A binder for this site on an archaeal DUF2283 domain-containing protein faced a problem of mixed chemistry. Exposed nonpolar side chains lay close to charged residues and backbone groups, and burying the first kind risked stripping water from the second without supplying new partners.

The target sequence was: MAEEKTPMGAVKTRIPLYSAGFDEKGHILLCEEGICLKTDEESVKVPYSYVKEVQKVKDLPLAKVLVAIELYDQVGAKVNVEVGMADMHYNELKRACGK

The starting design, an 89-residue minibinder, was: NLPLTEMSPRELMDRLARRLAERFEVLKVVDGSGEGSGVNLSAIDARIDGLDVAFVYDFNEEEFLFMTPDSVERLSADDVIAIIERLRQ

Predicted structure:
Amino acid sequence: MAEEKTPMGAVKTRIPLYSAGFDEKGHILLCEEGICLKTDEESVKVPYSYVKEVQKVKDLPLAKVLVAIELYDQVGAKVNVEVGMADMHYNELKRACGK
Amino acid sequence: NLPLTEMSPRELMDRLARRLAERFEVLKVVDGSGEGSGVNLSAIDARIDGLDVAFVYDFNEEEFLFMTPDSVERLSADDVIAIIERLRQ
């Protein structure tokens, strides 16, 4: 597949996000300079420094975890999301954001 | 000695966990119930014939689910009872 380009640079990792019904409902792209977060409710592209918290809320079935993410968008508005992801992806997200 | 048909969903999940553990590897009992999120469930992760699966009760939707890495299937309470009975060996 062709290289994916974003305002935050080249995409390194795609993290699928899951709803309470366990269907994929969006994704996070871990990019060179920051993240691109896309769900039905949010679309945010920001440097890693704008991500303020990445915290596990609870375990989910089949090696997934529920994760709370707090970040600021380009105008300083606080964005909070709560999404499921694979445990390995949660660890990768934390590392990328320095948390 | 409560009949299975009179058990609450939590009691059915507890019984199912014990029956699964008698035959299979129970990898984790997941308690995702409680306040503070939109997720309110109980689950049992088990390995059956080399495949990791989950039996789930969703307290918000009041339904049982059976999950594999590739699928989610709804189960009735009668389906869960039948599974518990088949595991009674």

The binder's sheet lay across the target's Phe22, Pro61 and Leu62, while a glycine-rich binder loop reached the target's Lys58 and Glu82. All structures and changes in binding described here came from computation, not measurement. Mutations were made in the binder, and each variant was compared with the baseline, the best design up to that point.

The first variant carried Asp45Tyr, in the binder's second strand. Asp45 had rested against the target's Pro61 and Leu62 and hydrogen-bonded to the Leu62 backbone. The predicted change in binding was a large decrease, and no reliable bound arrangement emerged. An aromatic ring may have been too bulky for this spot.

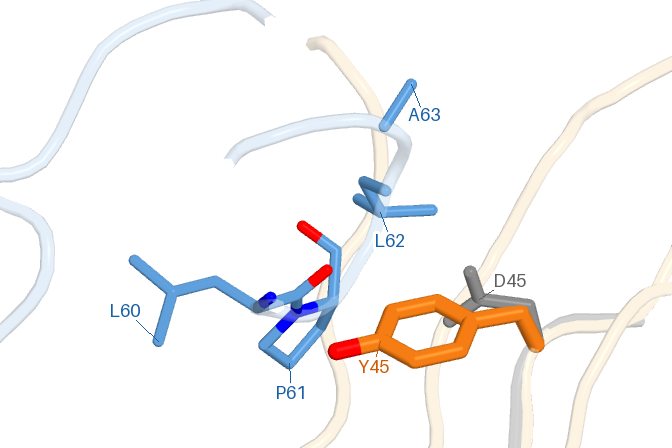
Asp45Tyr laid onto the earlier pose near target residues Leu60 to Ala63, with the old side chain gray, the new one orange and the target's residues blue. Dashes in these pictures mark polar contacts in a single prediction; the text goes by what most predictions agree on, which may be fewer bonds.

Asp52Ala shortened a third-strand residue that only grazed the target's Leu62. The binder's predicted hold was essentially unchanged, and the mutation was not kept. Alanine made the same marginal contact, suggesting that the carboxylate had contributed little.

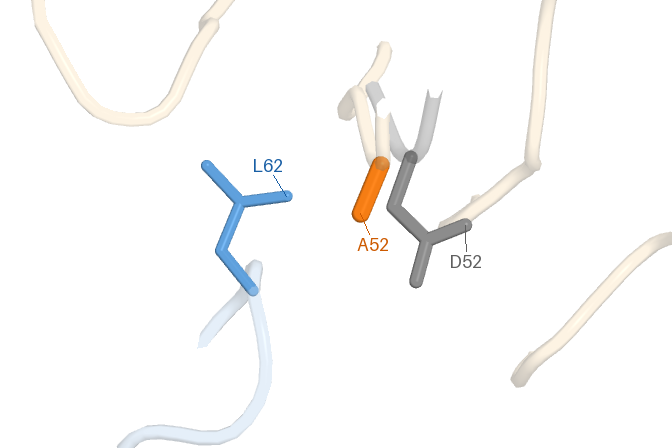
Asp52Ala beside the target's Leu62.

Lys28Glu reversed a charge in the first strand, where the lysine had lain against the target's Asp59 and formed a salt bridge with it. Predicted binding got much worse, and the complex could not be modelled with confidence. Replacing an attraction with two neighbouring negative charges was the likely cause.

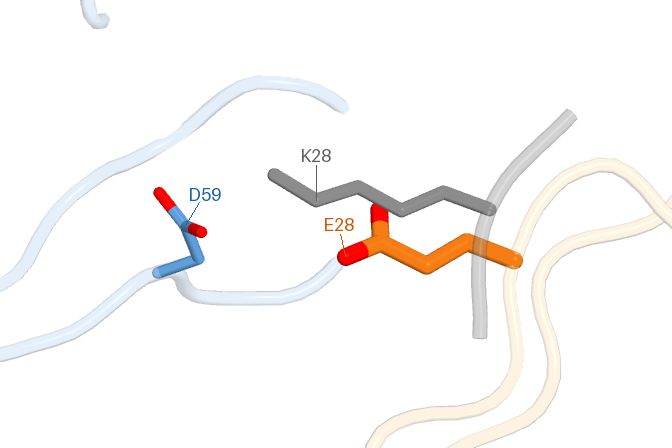
Lys28Glu beside the target's Asp59.

The next variant combined Ala43Trp, Asp58Glu and Met67Leu. Ala43 had touched the target's Pro61, Met67 had covered Phe22, Pro61 and Leu62, and the binder's Asp58 had no lasting contact. The result was likely a tighter binder, and it became the baseline. Trp43 spread across the target's Asp59, Leu60 and Pro61, Leu67 kept the methionine's partners, and Glu58 remained unengaged. The binder's Val72 also reached Phe22, although Lys28 and Val30 stopped packing against Asp59 and Gly32 lost its hydrogen bond to the target's Lys58. Broader nonpolar burial plausibly helped, but no single mutation could be credited.

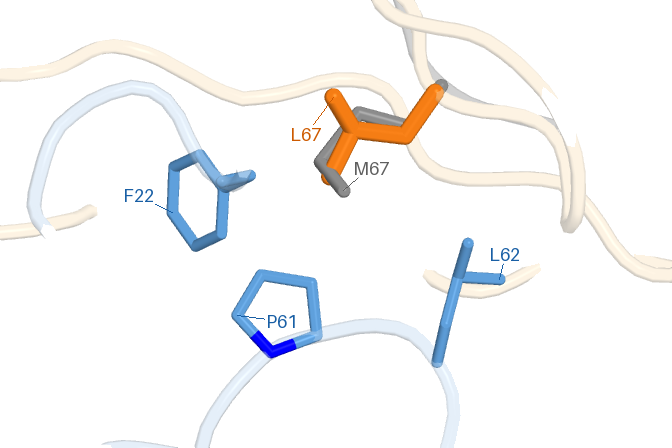
Met67Leu with the target's Phe22, Pro61 and Leu62.

Leu41Gln, Trp43Met and Val72Ala then altered three nonpolar contacts. Leu41 had bridged the target's Phe22 and Pro61, Trp43 had covered Asp59 through Pro61, and Val72 had met Phe22. Together they rendered the binder far less potent in the prediction, with no dependable pose. A polar amide and two smaller side chains probably left the hydrophobic patch poorly covered.

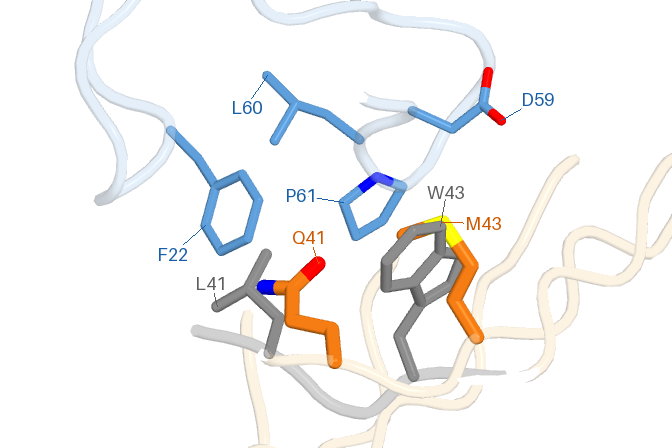
Trp43Met and Leu41Gln with the target's Phe22, Asp59, Leu60 and Pro61.

Ser37Thr and Pro69Ile both fell in binder loops. Ser37 had hydrogen-bonded to the target's Lys58, whereas Pro69 only brushed Leu62. The computed effect on binding was a large decrease, again without a trustworthy complex. Threonine retains a hydroxyl, so its branching, or the loss of proline's backbone constraint, may have disturbed a loop's shape.

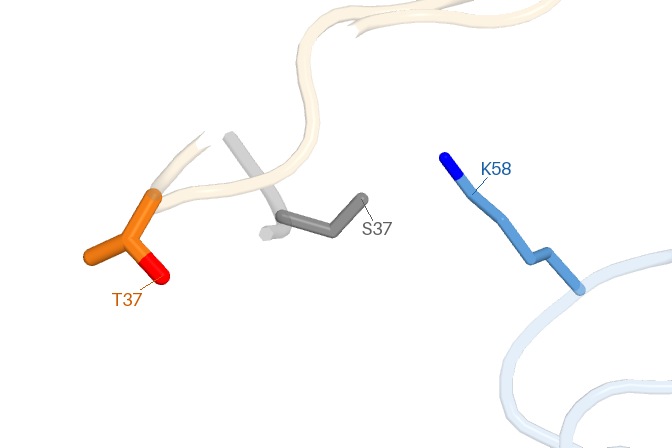
Ser37Thr laid onto the earlier pose, near the target's Lys58.

Val39Ile added a carbon to a loop residue that touched the target's Leu66 and bonded to Lys58 through its backbone. The modelled hold stayed about the same, as did the baseline. Isoleucine kept both interactions and also reached the target's Ala20, evidently to little benefit.

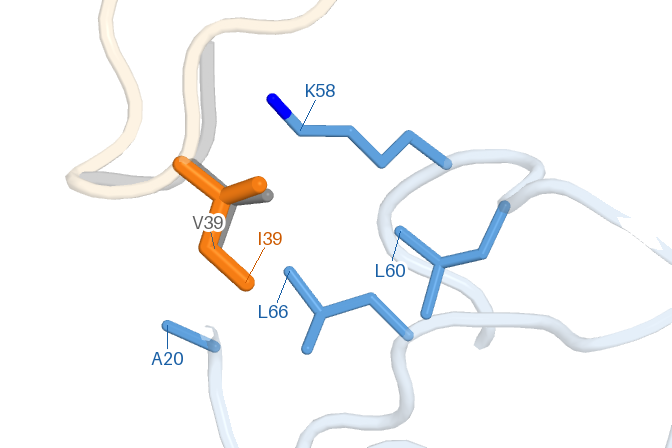
Val39Ile among the target's Ala20, Lys58, Leu60 and Leu66.

Leu41Ala, Pro69Gln and Val72Thr came together. Leu41 and Val72 had both leaned on the target's Phe22, Leu41 also on Pro61, and Pro69 had skimmed Leu62. Here predicted binding got worse. Gln69 stayed marginal, while neither Ala41 nor Thr72 maintained contact with the target. Uncovering the phenylalanine was the likeliest explanation, though the mutations were not separated.

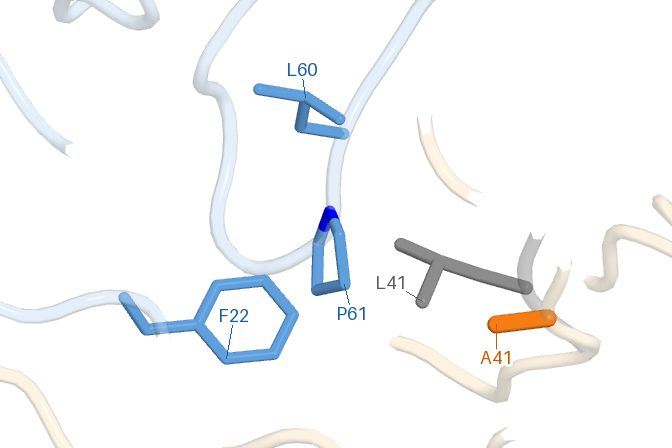
Leu41Ala with the target's Phe22, Leu60 and Pro61.

Ser37Gly removed the loop side chain that hydrogen-bonded to the target's Lys58. This likely made a tighter binder, and it was carried forward. The Gly37 backbone bonded to the target's Glu82, while the binder's Ser33 and the Gly36 backbone took up bonds to Lys58. Glycine permits backbone angles that serine and threonine disfavor, and that freedom probably let the loop settle against both charged residues.

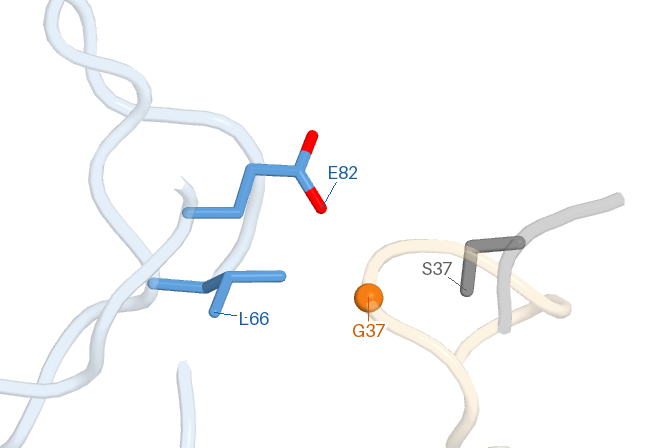
Ser37Gly, with the old binder laid onto the new pose, near the target's Leu66 and Glu82.

Leu41Trp and Asp52Met replaced the leucine spanning the target's Phe22 and Pro61 and the aspartate at the fringe of Leu62. The pair rendered the binder much less potent, by prediction, and was discarded. Trp41 added the target's Leu60 to its partners, Met52 lay against Leu62 and Ala63, and Asp45 bonded to the Ala63 backbone. However, the binder's Ser33, Gly34 and Gly36 all lost their hydrogen bonds to Lys58. The extra bulk may have displaced the loop, costing more than the added packing returned.

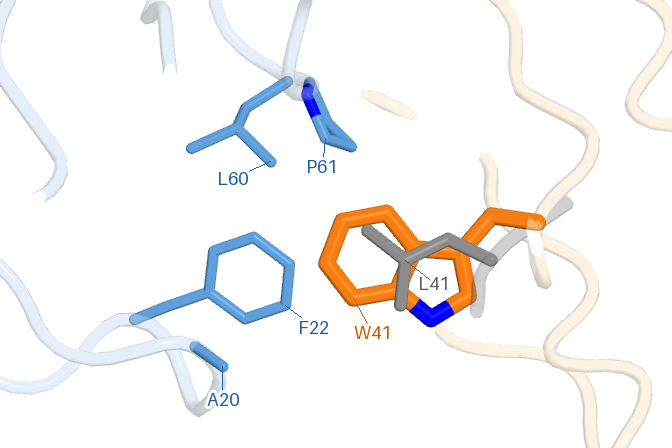
Leu41Trp with the target's Ala20, Phe22, Leu60 and Pro61.

Ser42Lys and Asp45Glu both lay in the second strand. Ser42 had no persistent target contact, and Asp45 hydrogen-bonded to the target's Leu62 backbone. The predicted change was an increase in binding, making this the new baseline. Lys42 stayed clear of the target, while Glu45 traded the hydrogen bond for packing against Pro61 and Leu62. In the loop, Gly32 bonded to the target's Lys58, Gly38 bonded to Glu82 and Val39 met Leu66, while Ser33 and Gly34 released Lys58. The extra methylene of glutamate plausibly suited the nonpolar surface, although Lys42 may have contributed indirectly. The Lys28 salt bridge also disappeared, suggesting that it was dispensable here.

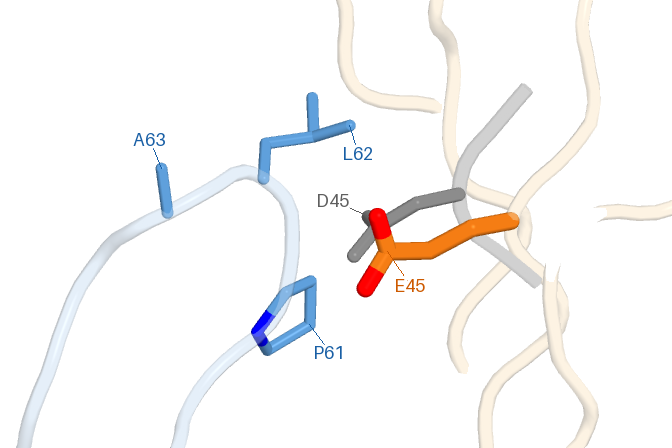
Asp45Glu with the target's Pro61, Leu62 and Ala63.

Gly36Pro, Val39Ile and Glu45Asp followed. Gly36 and Val39 had made backbone bonds to the target's Lys58, Val39 had also touched Ala20 and Leu66, and Glu45 had covered Pro61 and Leu62. The predicted hold loosened. Both backbone bonds survived, but Ile39 exchanged Leu66 for Leu60, and Asp45 gave up packing for the Leu62 backbone bond. Gly32 also lost Lys58, and the binder's Leu65 lost the target's Gly21. A stiffer loop, the shorter acid or both could have been responsible.

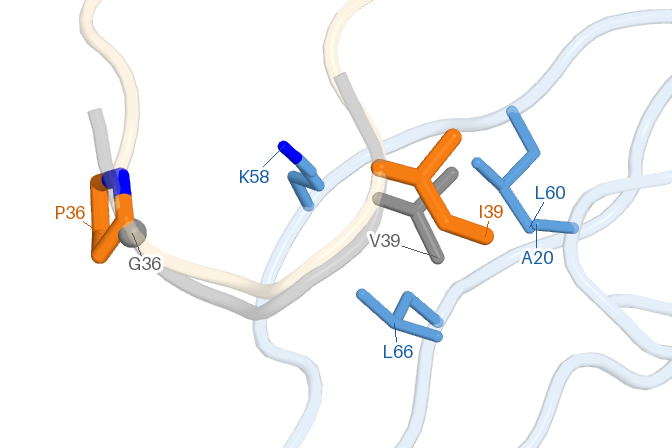
Val39Ile and Gly36Pro near the target's Ala20, Lys58, Leu60 and Leu66.

Val39Ile was also paired with Val53Ser. Val39 had the same partners as before, and Val53, in the third strand, scarcely reached the target's Leu62. In this case computed binding stayed about where it was, and neither mutation was kept. Ile39 preserved the valine's contacts, Ser53 remained peripheral, and the binder's Asn40 gained a hydrogen bond to the target's Lys58. Both substitutions appeared to be tolerated.

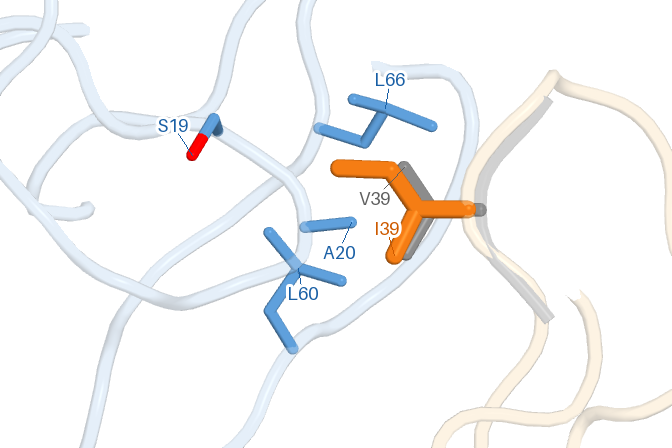
Val39Ile with the target's Ser19, Ala20, Leu60 and Leu66.

Another variant joined Ser8Thr, Ala46Val and Val53Ser. Neither Ser8 nor Ala46 had engaged the target consistently, and Val53 only grazed Leu62. This was likely a far looser binder, for which no convincing complex was found. The contacts did not explain the result, although a disturbance of the binder's own fold was possible.

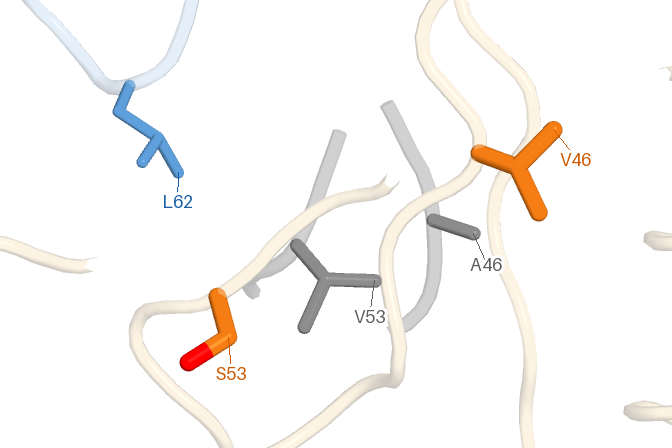
Val53Ser and Ala46Val with the target's Leu62.

Leu65Val shortened a fourth-strand residue that had rested on the target's Gly21 and Phe22. It rendered the binder less potent in the model and was dropped. Val65 retained Phe22 but not Gly21, and new contacts with Phe22 from the binder's Val56 and Glu58 did not compensate. Because this mutation stood alone, it gave good grounds for inferring that leucine's reach mattered.

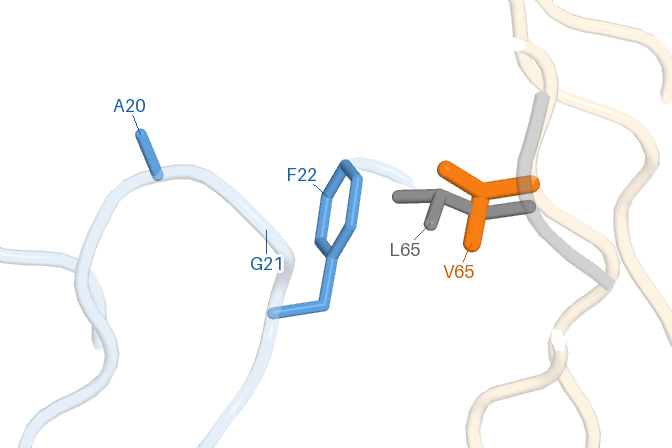
Leu65Val with the target's Ala20, Gly21 and Phe22.

Glu45Asp was next combined with Asn60Asp and Glu63Ala. Glu45 had lain on the target's Pro61 and Leu62, the binder's Asn60 had no regular partner, and Glu63 had brushed Gly21. The predicted change was a large decrease in binding. Asp45 reverted to the Leu62 backbone bond, Asp60 and Ala63 made no lasting contact, and Leu65 slipped off Gly21. Lost packing probably contributed, but the contacts did not fully explain so steep a fall.

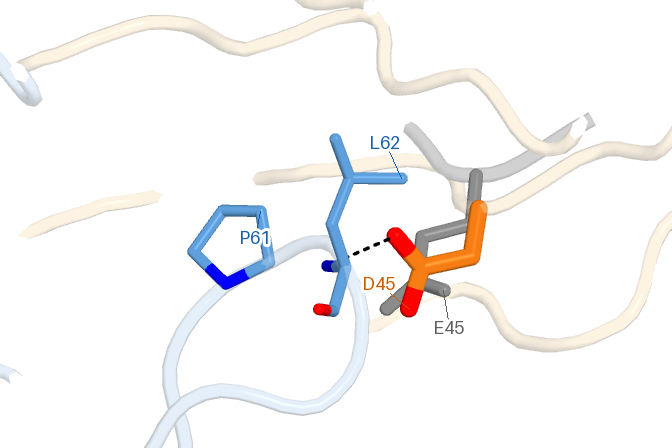
Glu45Asp with the target's Pro61 and Leu62.

Glu45Asp and Val53Ser together replaced the glutamate over the target's Pro61 and Leu62 and the valine at the edge of Leu62. The computed hold loosened, leaving the baseline in place. Asp45 again bonded to the Leu62 backbone, and Ser53 remained marginal. Gly32 lost the target's Lys58, Val39 lost Ala20, and Leu65 lost Gly21. Since Val53Ser had been tolerated alongside Val39Ile, the shorter acid was the more likely cause.

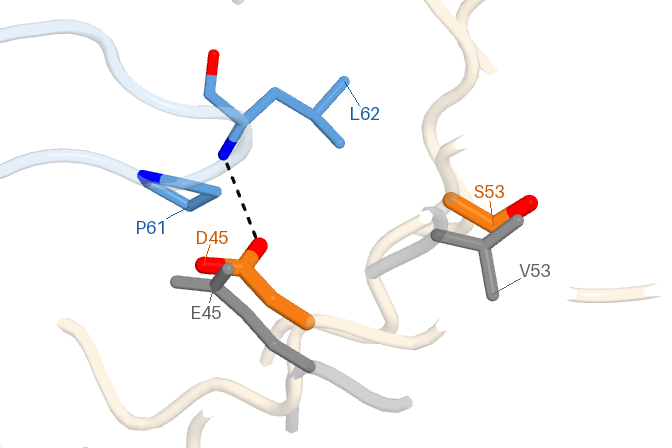
Glu45Asp and Val53Ser with the target's Pro61 and Leu62.

The best design overall carried Ser37Gly, Ser42Lys, Ala43Trp, Asp45Glu, Asp58Glu and Met67Leu. It was predicted to bind far better than the starting design, through a confidently modelled interface.

Its sequence was: NLPLTEMSPRELMDRLARRLAERFEVLKVVDGSGEGGGVNLKWIEARIDGLDVAFVYEFNEEEFLFLTPDSVERLSADDVIAIIERLRQ

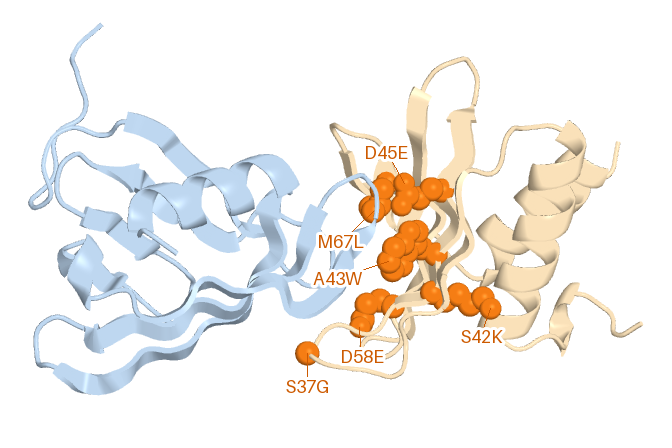
The final complex, with the target pale blue, the binder pale orange and side chains that differ from the start as orange spheres.

The predictions favored continuous nonpolar cover over the target's Phe22 and Pro61. The binder supplied it with leucines at 41, 65 and 67, tryptophan at 43 and valines at 56 and 72, while Ala54 met Leu62. At binder position 45, glutamate was favored over aspartate, apparently because it could lie along Pro61 and Leu62. The target's Lys58 and Glu82 were best served by backbone hydrogen bonds from a flexible loop, with glycine at 37 and either valine or isoleucine at 39. At the rim, the binder's Arg74 paired with the target's Asp23 and the Gly21 backbone, though it was never varied.

The predictions disfavored an acid at binder position 28, tyrosine at 45 and valine at 65. With less certainty, because the mutations came in groups, they also disfavored stiffening the loop or making Leu41 smaller, polar or much larger. Additional contacts did not by themselves improve predicted binding, and the favored design covered the hydrophobic patch while keeping its loop bonded to the target.